The target is glutaredoxin from Erysipelothrix.

Target sequence: MTKIMMLTQDNCPKCMALKNYLELGLRNKYAEHIEVVKREDDPERFKSIALEHGIMATPVLIGGGEVLVDTNPSKVNAFFEKII

Starting nanobody, numbered sequentially along the chain: DVQLVESGGGLVQPGGSLRLSCAYSGSTSGIAFVDWYRQAPGKERELVAGIMIGSTNDADSTNYADSVKGRFTISRDSAKNTVYLQMNSLKPEDTAVYYCNALSDGRRVKGDYWGQGTQVTVSS

Here is the predicted structure of the unmutated complex.
Amino acid sequence: MTKIMMLTQDNCPKCMALKNYLELGLRNKYAEHIEVVKREDDPERFKSIALEHGIMATPVLIGGGEVLVDTNPSKVNAFFEKII
Amino acid sequence: DVQLVESGGGLVQPGGSLRLSCAYSGSTSGIAFVDWYRQAPGKERELVAGIMIGSTNDADSTNYADSVKGRFTISRDSAKNTVYLQMNSLKPEDTAVYYCNALSDGRRVKGDYWGQGTQVTVSS
């Protein structure tokens, strides 16, 4: 099963928007493919992944050799359709 | 290179306040995350508070460890390339060396960078 990492954090309006879109807009269609890496819960793992992929902001989706930083609904749909 | 200089530590009574500063310099355009960690004697470093630096159209985002929520406030002065940690209602368990950490995706210096630390002692 292909896994997608979602890097996220608290107090992040775009992170909440992405979470809401994935849960409500997409009705959790991809939930089993997503591993959430939250900065507050596992800061060392977050930092390691961020350094590896050159991440400068949250949220971000990472998987299938791709990194999606602009997580608007249209690009999120395309990202998952390409990889999954 | 990125250089980090902490200041503002000291001895304070329980219930008191301190404001820590972390000035970052050098190749700063690649800095995305600036965090405060602390390490008490015999313990591992722990995240205290963090700031994600916003882009042109986005505000900075802040986060906090549960143990300091409501007491500590992290902020940034972008003109001075400085991140602050306002520590209020200090407790003896806040005693630690406080370190500034910056995560950079800058050219030639990709990595995380640490200051030398500033001691905070909360004691009656």

All structures and outcomes here are computed, and none rests on measurement.

## Variant 1: positions 35 and 104

In p.Asp35Ser/p.Ser104Asn, the binder exchanges CDR1 Asp35, which forms a salt bridge with target Arg39, and CDR3 Ser104, which grazes target Leu51. For binding, the pair is predicted to be highly detrimental. No reliable pose emerges. The lost charge pair is a plausible cause, though the substitutions are confounded.

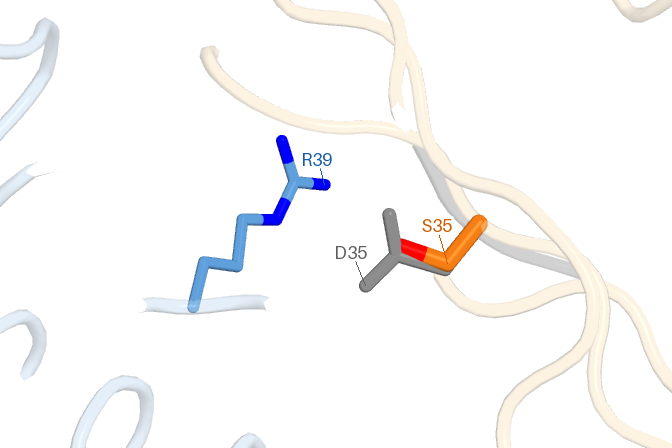
The p.Asp35Ser substitution overlaid on the parent pose near target Arg39, with the old side chain gray, the new one orange and target residues blue. Here and below, any dashes link polar atoms that lie close in one sampled model; the description keeps to bonds found in a majority of the models.

## Variant 2: position 35

Alone, p.Asp35Gly removes the same bridge to target Arg39. The variant is expected to associate far less readily than the parent sequence. It too cannot be placed with confidence, suggesting that the arginine needs an acidic partner.

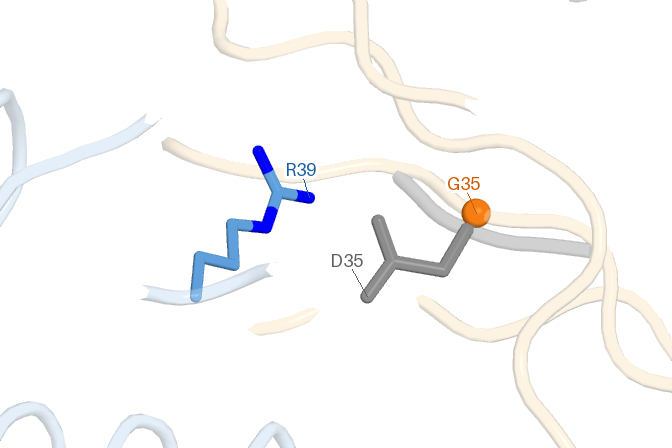
The p.Asp35Gly substitution overlaid on the parent pose near target Arg39.

## Variant 3: positions 103 and 107

In CDR3, p.Leu103Tyr/p.Arg107Lys replaces a leucine lying against target Lys47 and Leu51 and an arginine without lasting contact. Predicted binding is better, and this becomes the parent sequence. Tyr103 meets target Phe46, Lys47 and Ala50, while Lys107 stays free. Binder Ile51 and Asn63 gain hydrogen bonds to target Arg39 and Gln9, and binder Lys110 leaves Leu51. The ring may suit this helical surface, but neither substitution is isolated.

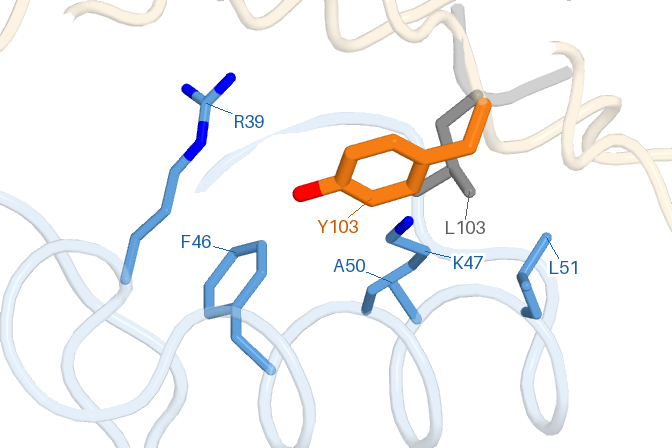
The p.Leu103Tyr substitution beside target Phe46, Lys47, Ala50 and Leu51.

## Variant 4: positions 58, 103 and 105

The p.Asp58Ser/p.Tyr103Leu/p.Asp105Thr variant gives up a CDR2 salt bridge to target Lys14, the tyrosine's helix contacts and an aspartate skimming target Met56. The modelled complex strengthens, and all three substitutions are carried forward. Ser58 has no steady partner, and Leu103 returns to target Lys47 and Leu51. Thr105 nestles against target Ala50, Leu51, Gly54 and Ile55, hydrogen-bonding to the Ile55 backbone. The bonds just gained disappear, and binder Asn63 bonds to target Glu40. Threonine plausibly suits this largely nonpolar patch better than a carboxylate, though credit cannot be apportioned.

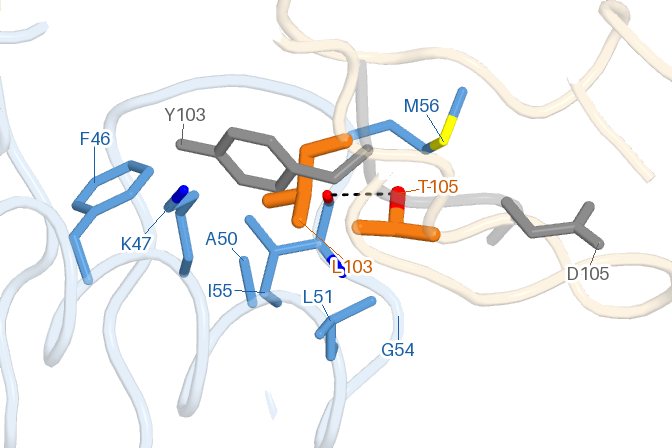
The p.Tyr103Leu/p.Asp105Thr substitutions near target Lys47, Ala50, Leu51, Gly54 and Ile55.

## Variant 5: position 54

With p.Gly54Asn, a CDR2 glycine brushing target Met56 acquires a side chain. For predicted binding, this is essentially neutral, and it is not retained. Asn54 rests against Met56 and hydrogen-bonds to its backbone, perhaps only repaying the cost of shedding water.

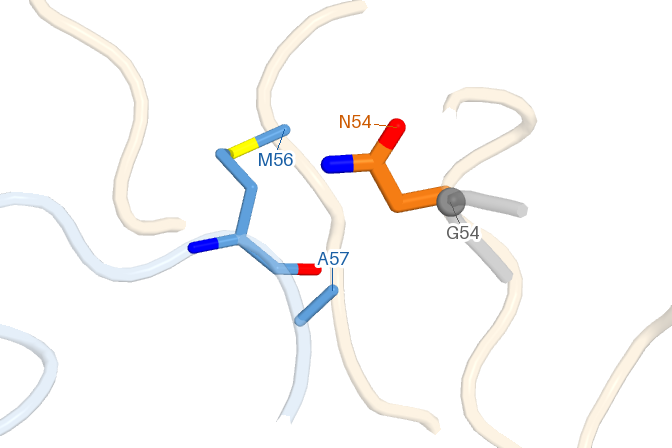
The p.Gly54Asn substitution beside target Met56 and Ala57.

## Variant 6: position 103

Now alone, p.Leu103Tyr replaces the leucine against target Lys47 and Leu51. The variant is predicted to associate far less readily than the parent sequence, which stands. Tyrosine touches those same residues without reaching Phe46 or Ala50, and the bond from binder Asn63 to target Glu40 is lost. Its value seems to depend on context, possibly because Thr105 now occupies the surface by Ala50.

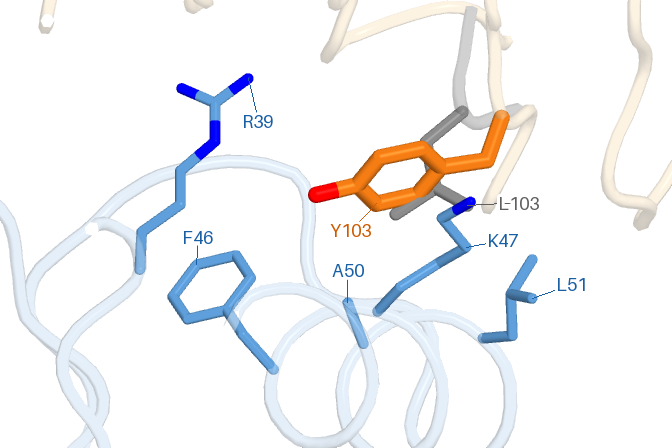
The p.Leu103Tyr substitution near target Phe46, Lys47, Ala50 and Leu51.

## Variant 7: position 33

In CDR1, p.Phe33Ser removes a ring contacting target Arg39, Phe46, Met56, Ala57 and Thr58. Computed binding is much worse. No dependable arrangement is found, probably because a small polar side chain cannot fill this central hydrophobic site.

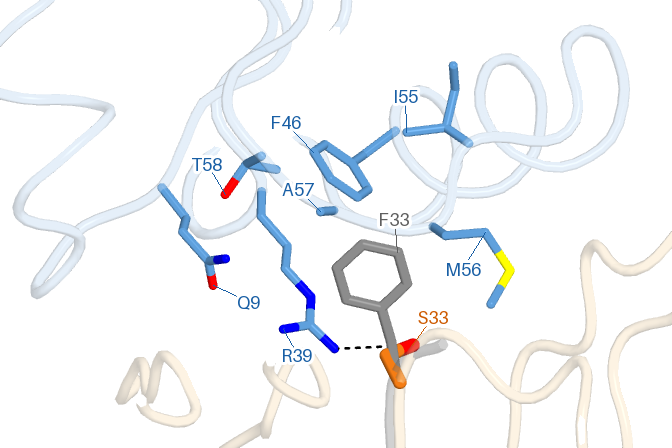
The p.Phe33Ser substitution among target Arg39, Phe46, Met56, Ala57 and Thr58.

## Variant 8: positions 29, 32 and 33

The p.Ser29Lys/p.Ala32Asn/p.Phe33Met variant alters that ring and two CDR1 neighbours: Ser29 grazes target Met56 and Ala32 lies against it. Together they greatly weaken the modelled complex. Lys29 finds no partner, Asn32 keeps Met56 and bonds to the target Ile55 backbone, and Met33 retains only Arg39 and Phe46. Reduced coverage from position 33 may be responsible, but is not isolated.

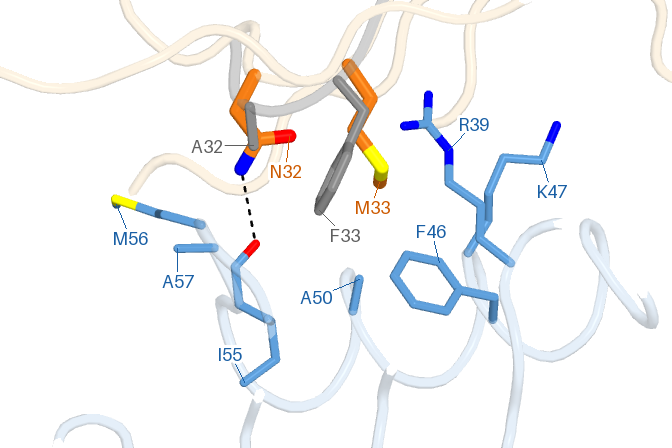
The p.Ala32Asn/p.Phe33Met substitutions near target Arg39, Phe46, Ile55 and Met56.

## Variant 9: position 105

The p.Thr105Ala substitution shortens the residue fitted against target Ala50, Leu51, Gly54 and Ile55. For binding, it is predicted to be detrimental. Alanine keeps only Gly54 and loses the Ile55 backbone bond, suggesting that threonine's packing and hydrogen bonding contribute.

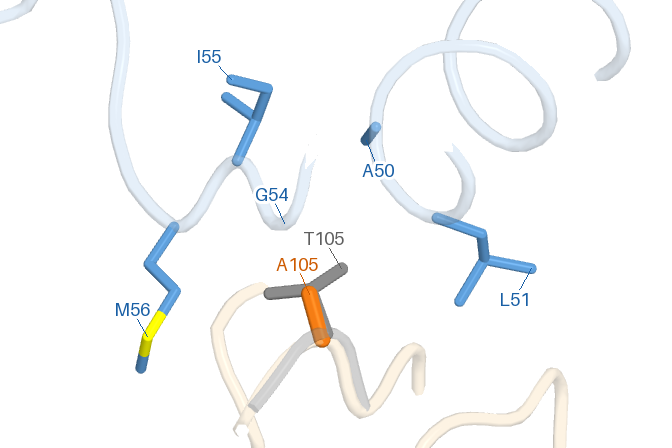
The p.Thr105Ala substitution beside target Ala50, Leu51, Gly54 and Ile55.

## Variant 10: positions 34, 104 and 107

In p.Val34Met/p.Ser104Asn/p.Lys107Asp, the first two original residues only skim target Arg39 and Leu51, respectively, and the third has no lasting contact. The variant is expected to associate about as readily as the parent sequence, which is kept. All three remain peripheral, while binder Lys110 gains contact with Leu51. Tolerance of Asn104 here further implicates the loss of Asp35 in variant 1.

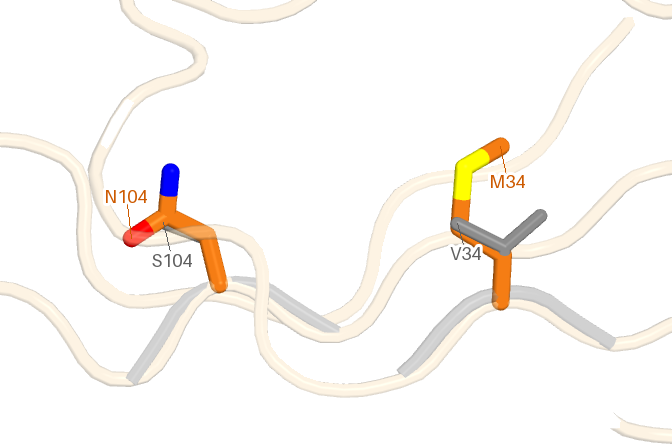
The p.Val34Met/p.Ser104Asn substitutions, with no target residue close enough to draw.

## Variant 11: positions 30, 35 and 103

The p.Gly30Pro/p.Asp35Ser/p.Leu103Tyr variant changes a glycine grazing target Met56, the partner of target Arg39 and the leucine against target Lys47 and Leu51. Predicted binding is far worse, and the pose is uncertain. Earlier results at positions 35 and 103 could explain this, leaving the proline's effect unknown.

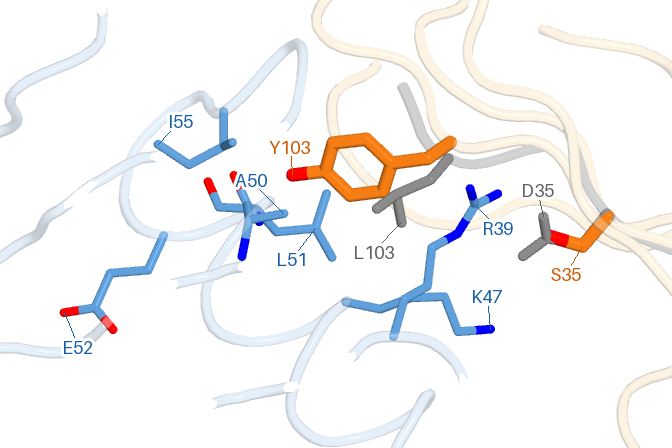
The p.Asp35Ser/p.Leu103Tyr substitutions overlaid on the parent pose near target Arg39, Lys47 and Leu51.

## Variant 12: position 103

With p.Leu103Val, the side chain against target Lys47 and Leu51 becomes shorter. Owing to this, the modelled complex weakens sharply. Valine keeps both contacts, but binder Phe33 trades target Met56 for Ala50, and Asn63 loses its bond to target Glu40. Leucine's shape may set the register of the wider interface.

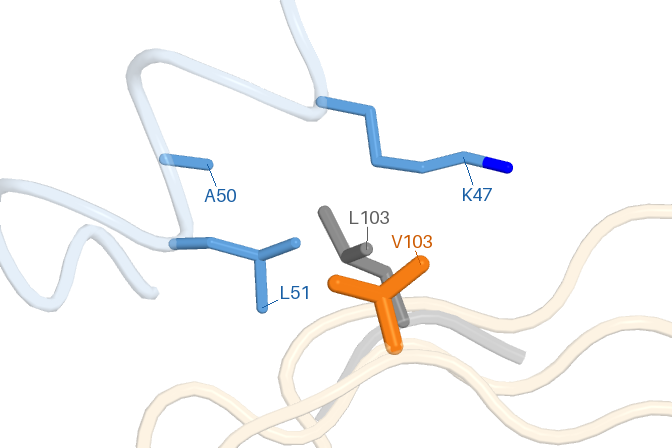
The p.Leu103Val substitution beside target Lys47, Ala50 and Leu51.

## Variant 13: position 33

The p.Phe33Tyr substitution adds a hydroxyl to the ring spanning target Arg39, Phe46 and Met56 to Thr58. For predicted binding, it is detrimental. Tyr33 hydrogen-bonds to target Gln9 and keeps Arg39 and Phe46, but leaves the Met56 loop. The polar bond apparently cannot replace that packing.

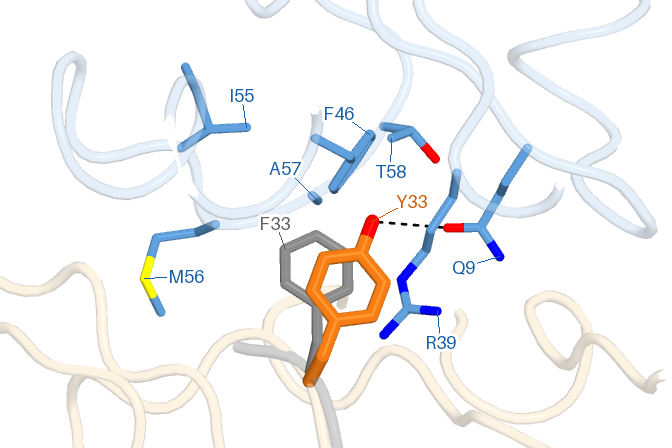
The p.Phe33Tyr substitution among target Gln9, Arg39, Phe46 and Met56 to Thr58.

## Variant 14: positions 32, 52 and 112

In p.Ala32Tyr/p.Met52Glu/p.Asp112Trp, Ala32 originally contacts target Met56, CDR2 Met52 covers target Ala57 and Thr58, and CDR3 Asp112 forms a salt bridge with target Lys47, close to the like-charged Glu44. The variant is predicted to associate far less readily. No convincing pose results; crowding, a buried charge or the lost bridge could each contribute.

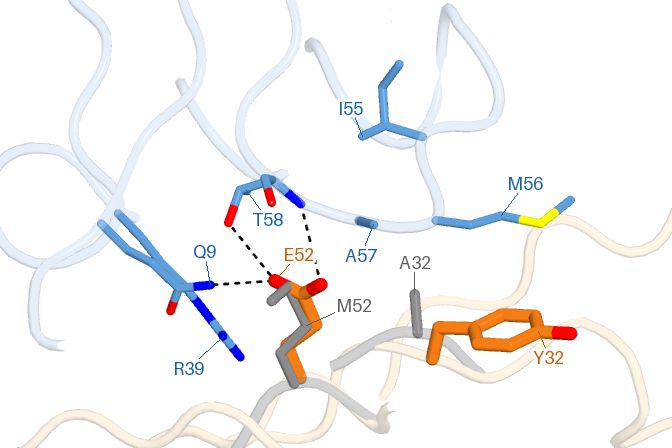
The p.Ala32Tyr/p.Met52Glu substitutions near target Met56, Ala57 and Thr58.

## Variant 15: positions 51 and 103

The p.Ile51Tyr/p.Leu103Phe variant puts rings in place of a CDR2 isoleucine brushing target Arg39 and the leucine against target Lys47 and Leu51. Computed binding is much worse, with no trustworthy placement. Added bulk may disturb the fit at either site.

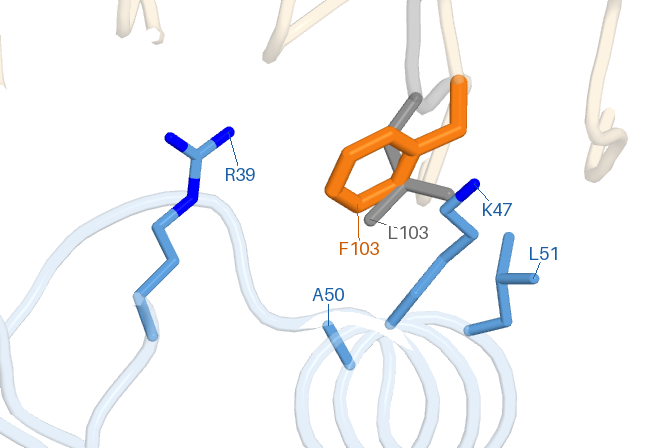
The p.Leu103Phe substitution near target Lys47, Ala50 and Leu51.

## Variant 16: position 57

In CDR2, p.Asn57Asp places a charge on a residue with no steady target contact. Owing to it, the modelled complex strengthens, and the variant becomes the parent sequence. Asp57 only grazes target Lys14. Electrostatic attraction is plausible, although so marginal a contact explains little by itself.

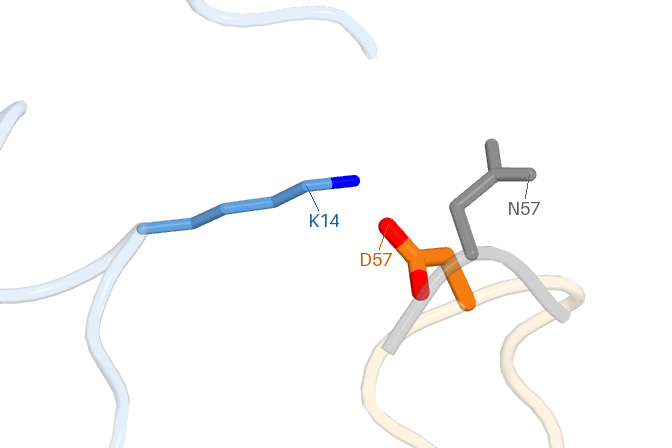
The p.Asn57Asp substitution near target Lys14.

## Variant 17: position 103

The p.Leu103Trp substitution enlarges the residue against target Lys47 and Leu51. For binding, it is predicted to be strongly detrimental. Tryptophan reaches target Phe46, Lys47 and Ala50, while binder Phe33 loses target Thr58 and Asn63 its bond to target Glu40. Similar local contacts accompanied the gain in variant 3, so the cost probably lies in the wider rearrangement.

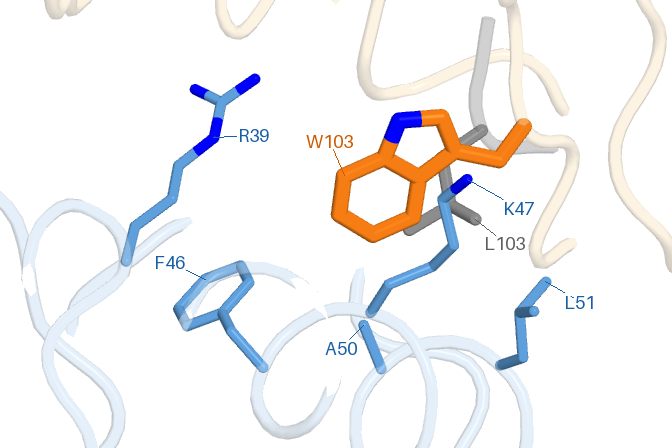
The p.Leu103Trp substitution beside target Phe46, Lys47, Ala50 and Leu51.

## Variant 18: position 111

With p.Gly111Leu, a CDR3 glycine skimming target Leu51 gains a branched side chain. The variant is expected to associate much less readily than the parent sequence. Leu111 makes no lasting contact. Despite new polar bonds elsewhere, binder Phe33 loses target Met56 and Thr58, and Thr105 loses target Ala50. Glycine may permit a loop shape that leucine disfavors.

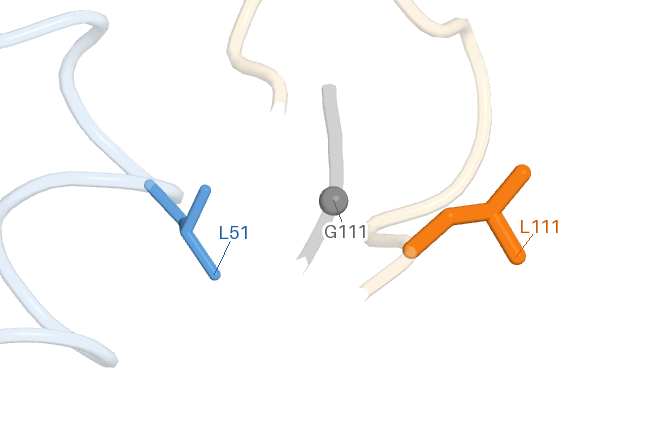
The p.Gly111Leu substitution near target Leu51.

## Variant 19: positions 30 and 33

The p.Gly30Ala/p.Phe33Ile variant changes the glycine beside target Met56 and the ring reaching from target Arg39 and Phe46 to the Met56 loop. Predicted binding is far worse. Ala30 stays marginal, Ile33 touches only Phe46, and binder Thr105 loses target Ala50 and Leu51. Isoleucine probably lacks the ring's reach, though Ala30 may contribute.

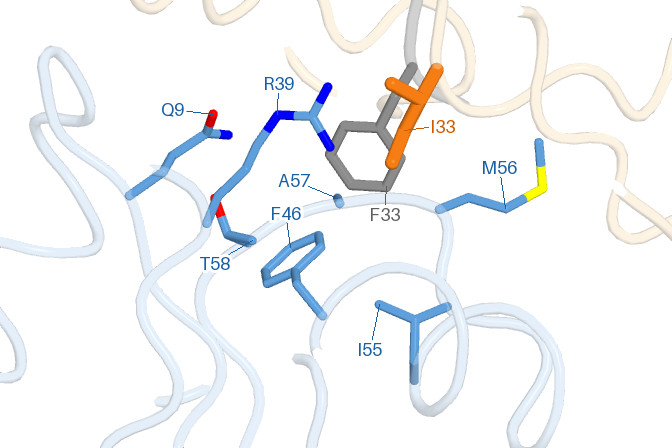
The p.Phe33Ile substitution among target Arg39, Phe46, Met56, Ala57 and Thr58.

## What the predictions favor

The best design is variant 16, which differs from the start by p.Asn57Asp/p.Asp58Ser/p.Asp105Thr/p.Arg107Lys. Its predicted binding is far better, with moderate confidence in the interface.

Final sequence: DVQLVESGGGLVQPGGSLRLSCAYSGSTSGIAFVDWYRQAPGKERELVAGIMIGSTDSADSTNYADSVKGRFTISRDSAKNTVYLQMNSLKPEDTAVYYCNALSTGKRVKGDYWGQGTQVTVSS

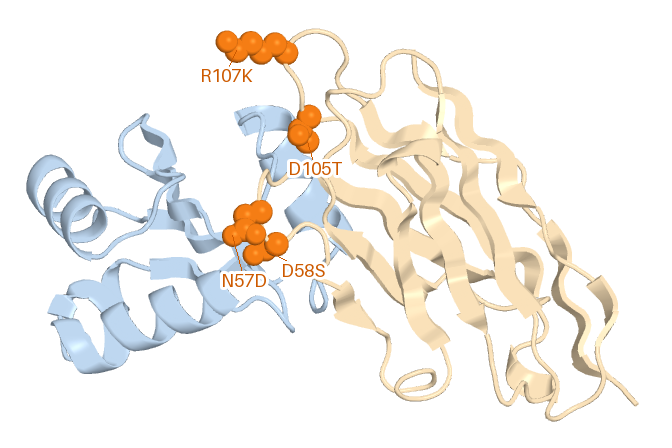
The final complex, with the target pale blue, the binder pale orange and side chains that differ from the start as orange spheres.

The predictions favor an acid at binder position 35 facing target Arg39, and phenylalanine at 33 spanning Arg39, Phe46 and the Met56 loop. Along the target helix, they favor threonine at 105 and, alongside it, leucine at 103. Aspartate at 57 near target Lys14 helps, and glycine is preferred to leucine at 111. Binder Ala32, Met52, Asn63 and Asp112 also form part of the interface, but are not tested singly.

Removing the charge at 35, replacing Phe33 and resizing Leu103 beside Thr105 are best avoided, as is trading broad nonpolar contact for an extra hydrogen bond.